# Nanobody substitutions against a putative licABCH operon regulator

The target was a putative licABCH operon regulator from Peptostreptococcaceae, possibly a single domain of it. The site comprised a helix bearing aromatic and polar side chains, a largely hydrophobic patch beside it, and the N-terminal loop.

Target sequence: MDTGYVYEDVNVKDFFDRNLYFTDLNCKSKEEVLDFMSDALLKKDIIDEEMKKSYFEREKIATTEIGNMVSMPHGSKGNIKENKIVVGILKEPIDWEYGKVRLVIMLALNNEKILDYEQVFSNIYNKLDTTSKVVNICENKSYEKFIKLF

Starting nanobody: QVQLVESGGSLVQPGGSLRLSCAASGRTYPNMTTGWFRQAPGKEREFVAAIDLFLGTTNYADSAKGRFTLSRDNTKNTVYLQMNSLKPDDTAVYYCAARYLKVSGGGSVYEVYWGQGTQVTVSS

At the start, the binder's CDR1 and CDR2 lay around target Phe121, while CDR3 ran along the same helix and reached the N-terminal loop. Numbering is sequential along each chain and follows no antibody scheme. All structures and changes in binding described here were predicted, and none was measured.

Trial 1. The substitution was Glu111 to Thr, at a CDR3 position with no consistent target contact. It underperformed the starting design in silico and was dropped. The variant could not be placed reliably on the target, and the contacts did not explain why.

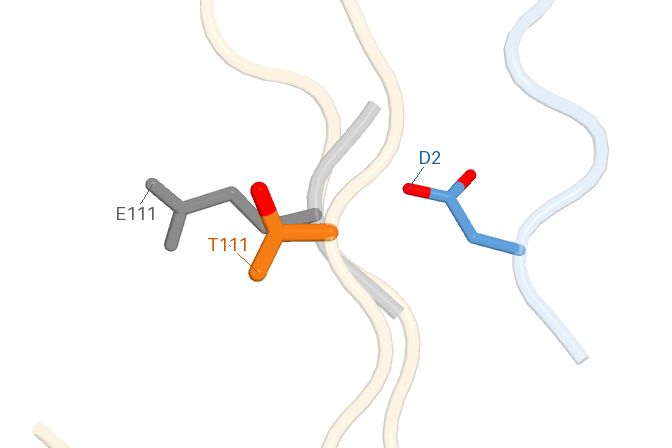
Glu111 to Thr near target Asp2, with the old side chain gray, the new one orange and the target blue. Only one of the repeated predictions is pictured each time, with dashes for its possible hydrogen bonds; the text counts only contacts that most of the models share.

Trial 2. In CDR2, Leu55 to Phe replaced a side chain resting on target Tyr117. The calculation was essentially indifferent, so leucine stayed. The ring reached target His74, Leu107 and Phe121 as well as Tyr117, but binder Ser108 lost its hydrogen bond to target Asp9, possibly offsetting the added packing.

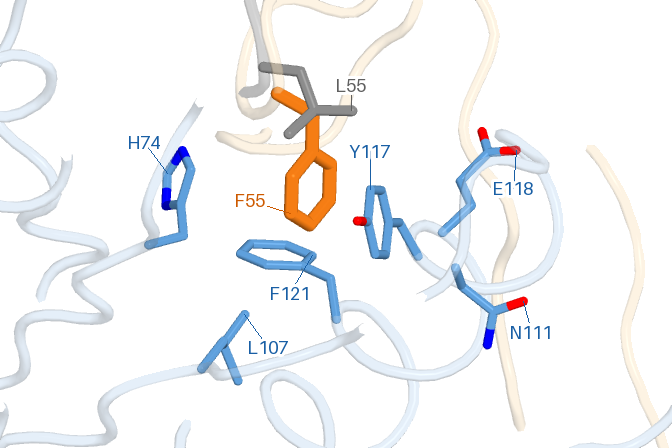
Leu55 to Phe among target His74, Leu107, Tyr117 and Phe121.

Trial 3. Gly56 to Leu added a side chain where CDR2 had made no lasting contact. The calculation favored it, and it became the running best. Leu56 lay against target Arg58 and Ile61. Covering the isoleucine and the arginine's aliphatic stem probably outweighed the loss of binder Val103's backbone hydrogen bond to target Asn126.

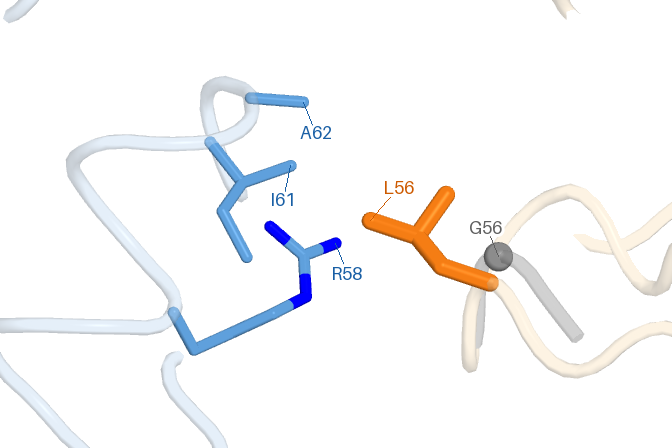
Gly56 to Leu beside target Arg58, Ile61 and Ala62.

Trial 4. Lys102 to Tyr changed a CDR3 residue with no regular partner on the target. It underperformed the running best by a wide margin in silico. The tyrosine only grazed target Ser122, while binder Tyr110 lost its packing and hydrogen bond with target Glu118, suggesting that the loop had shifted.

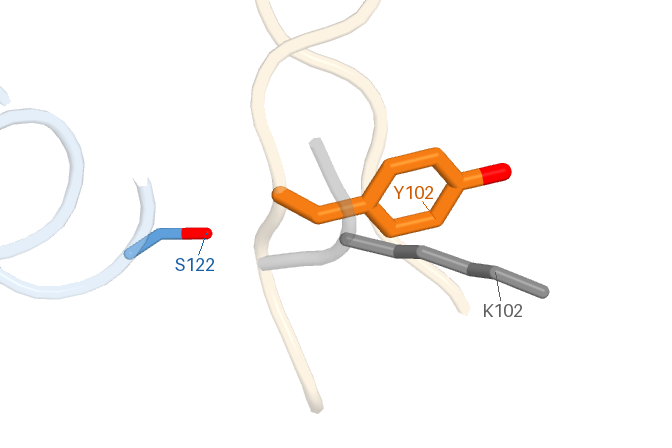
Lys102 to Tyr near target Ser122.

Trial 5. Pro30 to Val altered a CDR1 residue nestled against target Ile66, Phe121 and Tyr125. The calculation strongly disfavored it. No dependable binding arrangement emerged. Valine is also nonpolar, so proline's ring shape or its restraint of the backbone probably mattered.

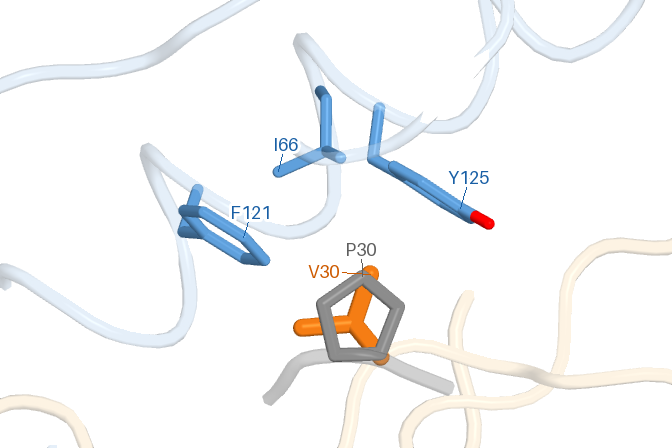
Pro30 to Val among target Ile66, Phe121 and Tyr125.

Trial 6. In CDR3, Tyr100 to Thr removed a ring that only brushed target Ser122 and Tyr125. This variant underperformed in silico. Threonine made no persistent contact, and packing was lost between binder Val103 and target Asn123, and between binder Tyr110 and target Glu118. The ring may have braced the loop.

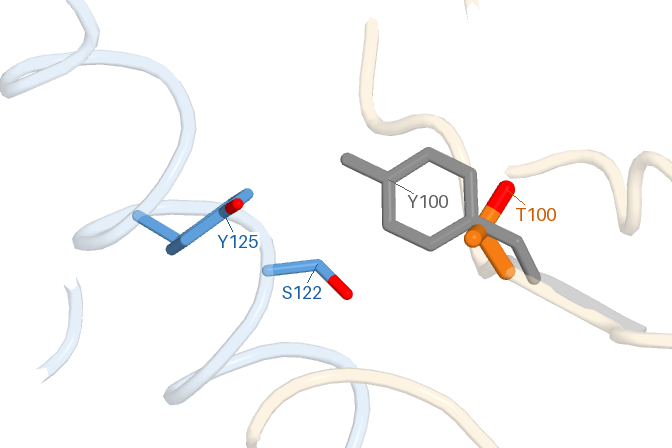
Tyr100 to Thr near target Ser122 and Tyr125.

Trial 7. Asn31 to Met replaced a CDR1 residue that touched target Phe121 and hydrogen-bonded to Ser122. It was heavily disfavored by the calculation, and the binder's placement became uncertain. The longer, nonpolar methionine presumably could not reproduce the amide's fit or hydrogen bonding.

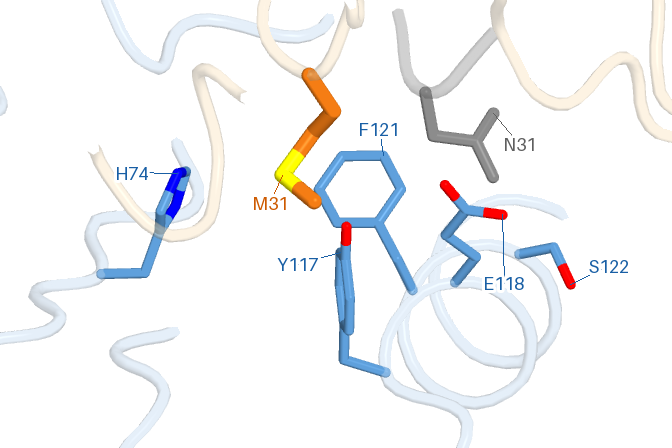
Asn31 to Met near target Glu118, Phe121 and Ser122.

Trial 8. Also in CDR1, Tyr29 to Pro exchanged a ring that leaned on target Tyr125. In silico, it underperformed the running best. Proline did not consistently reach the target, and either the lost aromatic contact or a more constrained backbone could have been responsible.

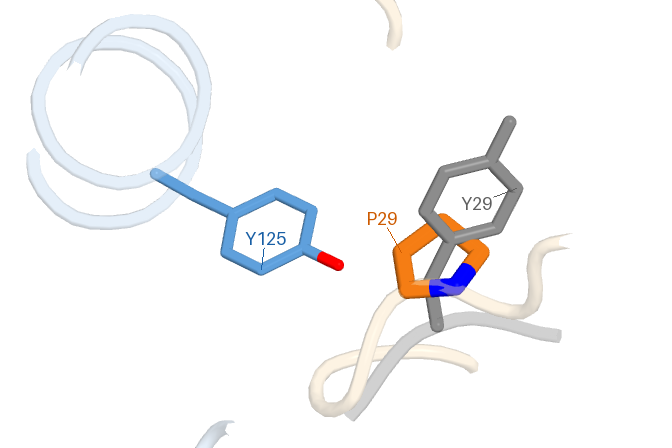
Tyr29 to Pro beside target Tyr125.

Trial 9. Leu55 to Phe was tried again, now with Leu56 alongside, replacing the binder leucine that touched target Tyr117. It outperformed the running best in silico and was carried forward. Phe55 again met target His74, Leu107, Tyr117 and Phe121. This time binder Phe54 gained packing against target Thr64 and Ile66, and binder Thr33 recovered its starting hydrogen bond to target Glu118. Only Leu56 distinguished this variant from trial 2, so it may have seated CDR2 where the ring could help.

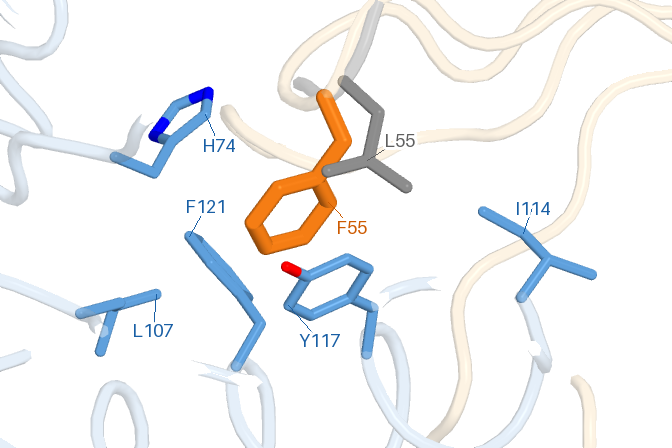
Leu55 to Phe among target His74, Leu107, Ile114, Tyr117 and Phe121.

Trial 10. Phe55 to Asp put a carboxylate at the binder position facing target His74, Leu107, Tyr117 and Phe121. The calculation disfavored it sharply and yielded no trustworthy placement. A short, charged side chain would likely forfeit the ring's packing and be costly to strip of water in this nonpolar patch.

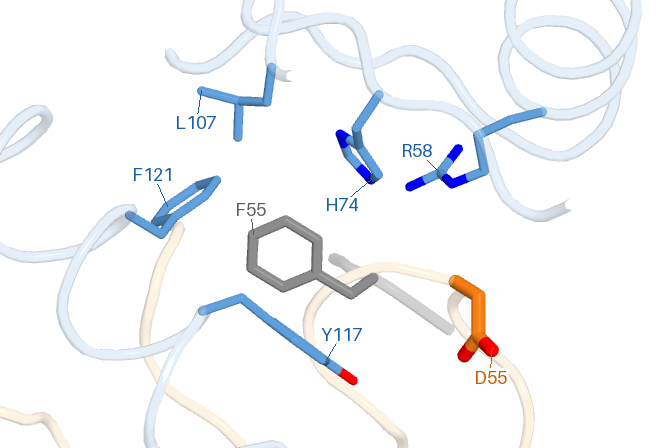
Phe55 to Asp with target Arg58, His74, Leu107, Tyr117 and Phe121.

Trial 11. Tyr110 to Arg changed a CDR3 residue that lay against target Val6 and Glu118 and hydrogen-bonded to the latter. The variant underperformed in silico. Arginine merely skimmed target Thr3, and binder Thr33 lost its hydrogen bond to Glu118. A complementary charge apparently could not replace the fit of tyrosine's ring and hydroxyl.

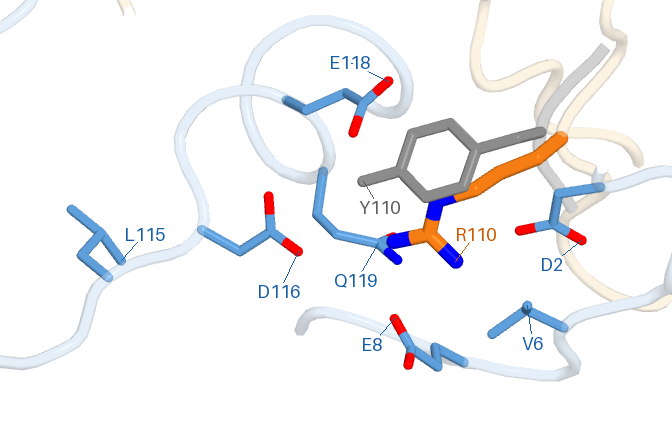
Tyr110 to Arg near target Asp2, Val6 and Glu118.

Trial 12. Ser108 to Thr added a methyl group to a CDR3 residue whose backbone hydrogen-bonded to that of target Val6. It was strongly disfavored by the calculation. Thr108 kept no stable contact, and binder Tyr110 stopped packing against target Glu118. Branching so near the main chain may have hindered the backbone pairing.

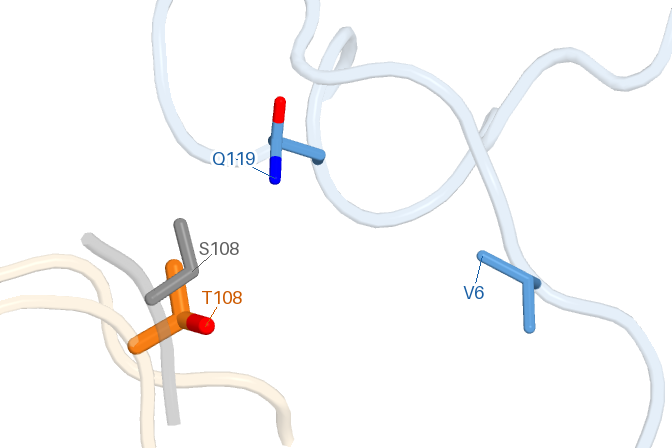
Ser108 to Thr near target Val6 and Gln119.

Trial 13. Phe54 to Leu replaced the CDR2 ring set among target Thr64, Ile66, Met72, His74 and Phe121, at a position whose backbone hydrogen-bonded to Arg58 and His74. It greatly underperformed in silico. Leucine kept the backbone bonds and touched target His74, Tyr117 and Phe121, but missed Thr64, Ile66 and Met72. Despite some new contacts elsewhere, binder Phe55 left target Leu107 and Phe121, and binder Thr33 lost its bond to target Glu118. Leucine was probably too small for the space.

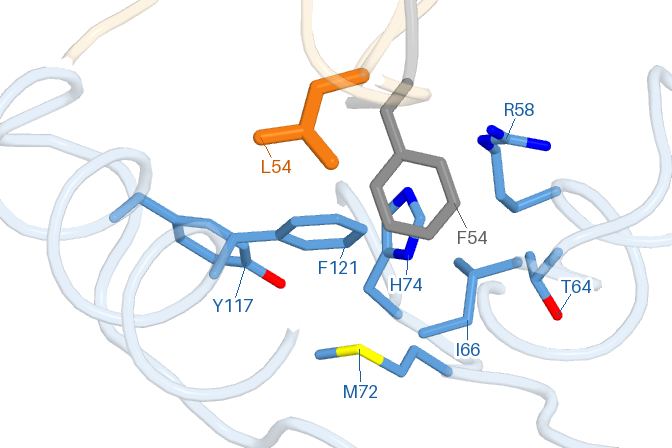
Phe54 to Leu among target Thr64, Ile66, Met72, His74 and Phe121.

Trial 14. Arg99 to Asp reversed the charge of the CDR3 residue that formed a salt bridge with target Glu118. The calculation disfavored it by a large margin. No reliable complex was found, plausibly because attraction to the glutamate had given way to repulsion.

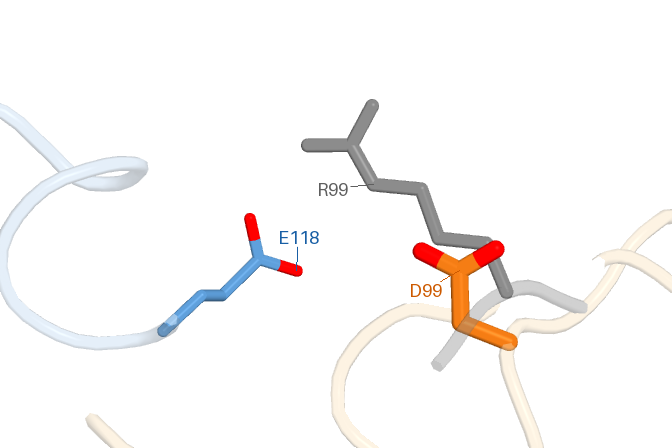
Arg99 to Asp near target Glu118, with the variant laid onto the earlier design's pose.

Trial 15. Phe55 to Tyr added a hydroxyl to the binder ring contacting target His74, Leu107, Tyr117 and Phe121. In silico, it underperformed severely. Tyrosine hydrogen-bonded to the backbone of target Tyr117 and kept the ring contacts except Leu107, while binder Ser108 gained a hydrogen bond to target Asp9. These bonds apparently did not repay the cost of fitting a polar group into the patch.

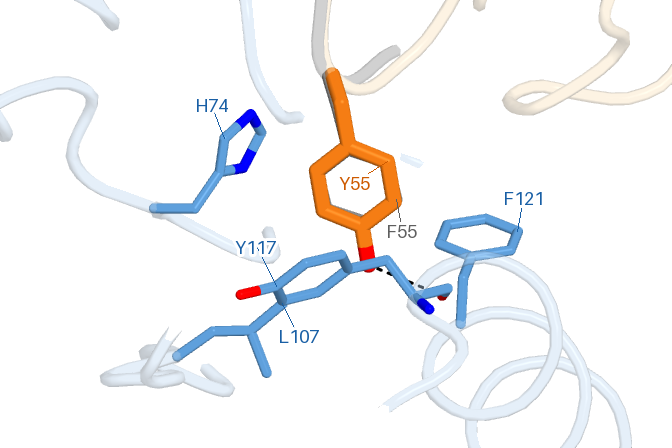
Phe55 to Tyr among target His74, Leu107, Tyr117 and Phe121.

Trial 16. Phe54 to Trp enlarged the binder ring lying against target Thr64, Ile66, Met72, His74 and Phe121. The calculation strongly disfavored it. Tryptophan retained the backbone bonds and added a hydrogen bond to target His74, but lost Met72. As with leucine, contacts appeared elsewhere while binder Phe55 lost target Leu107 and Phe121, and binder Thr33 lost target Glu118. The bulkier ring probably displaced its neighbor.

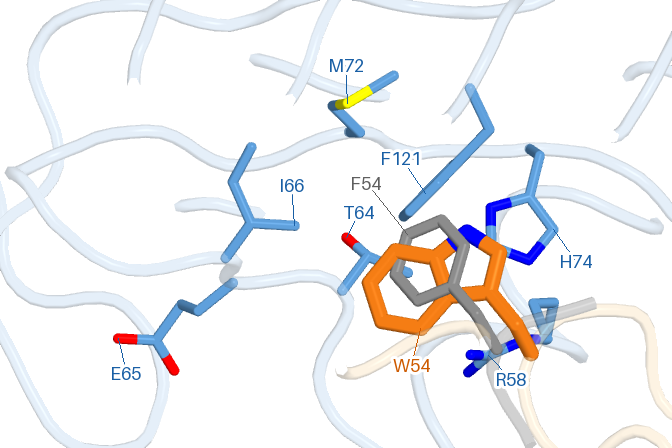
Phe54 to Trp among target Thr64, Ile66, Met72, His74 and Phe121.

The best design overall came from trial 9 and combined Gly56 to Leu with Leu55 to Phe. It far outperformed the starting nanobody in silico, and its interface was predicted with moderate confidence.

Final nanobody: QVQLVESGGSLVQPGGSLRLSCAASGRTYPNMTTGWFRQAPGKEREFVAAIDLFFLTTNYADSAKGRFTLSRDNTKNTVYLQMNSLKPDDTAVYYCAARYLKVSGGGSVYEVYWGQGTQVTVSS

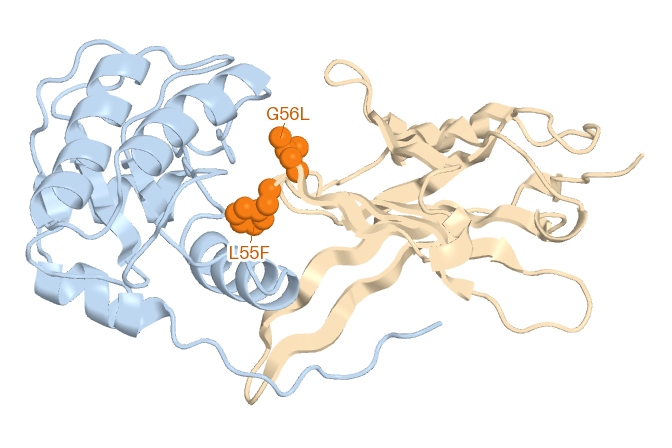
The final complex, with the target pale blue, the binder pale orange and the substituted Phe55 and Leu56 side chains as orange spheres.

Against this target, the predictions favored a closely fitted hydrophobic CDR2: Phe54 reaching target Ile66 and Met72, Phe55 spanning target Leu107, Tyr117 and Phe121, and Leu56 covering target Arg58 and Ile61. Phe55 helped only with Leu56 present. They also favored keeping binder Pro30 and Asn31 against target Phe121, and surrounding target Glu118 with the positive charge of Arg99 and the hydroxyls of Tyr110 and Thr33, though Thr33 was never varied. Serine was preferred at binder position 108, where the backbone paired with the target's N-terminal loop.

The predictions argued against a smaller or larger side chain at binder position 54, a carboxylate or hydroxyl at 55, and an acid at 99. Extra hydrogen bonds did not rescue variants that lost hydrophobic packing. Binder Tyr29, Tyr100, Lys102 and Glu111 were each preferred to the replacement tried, so sparse contact with the target was no assurance that a position was free to change.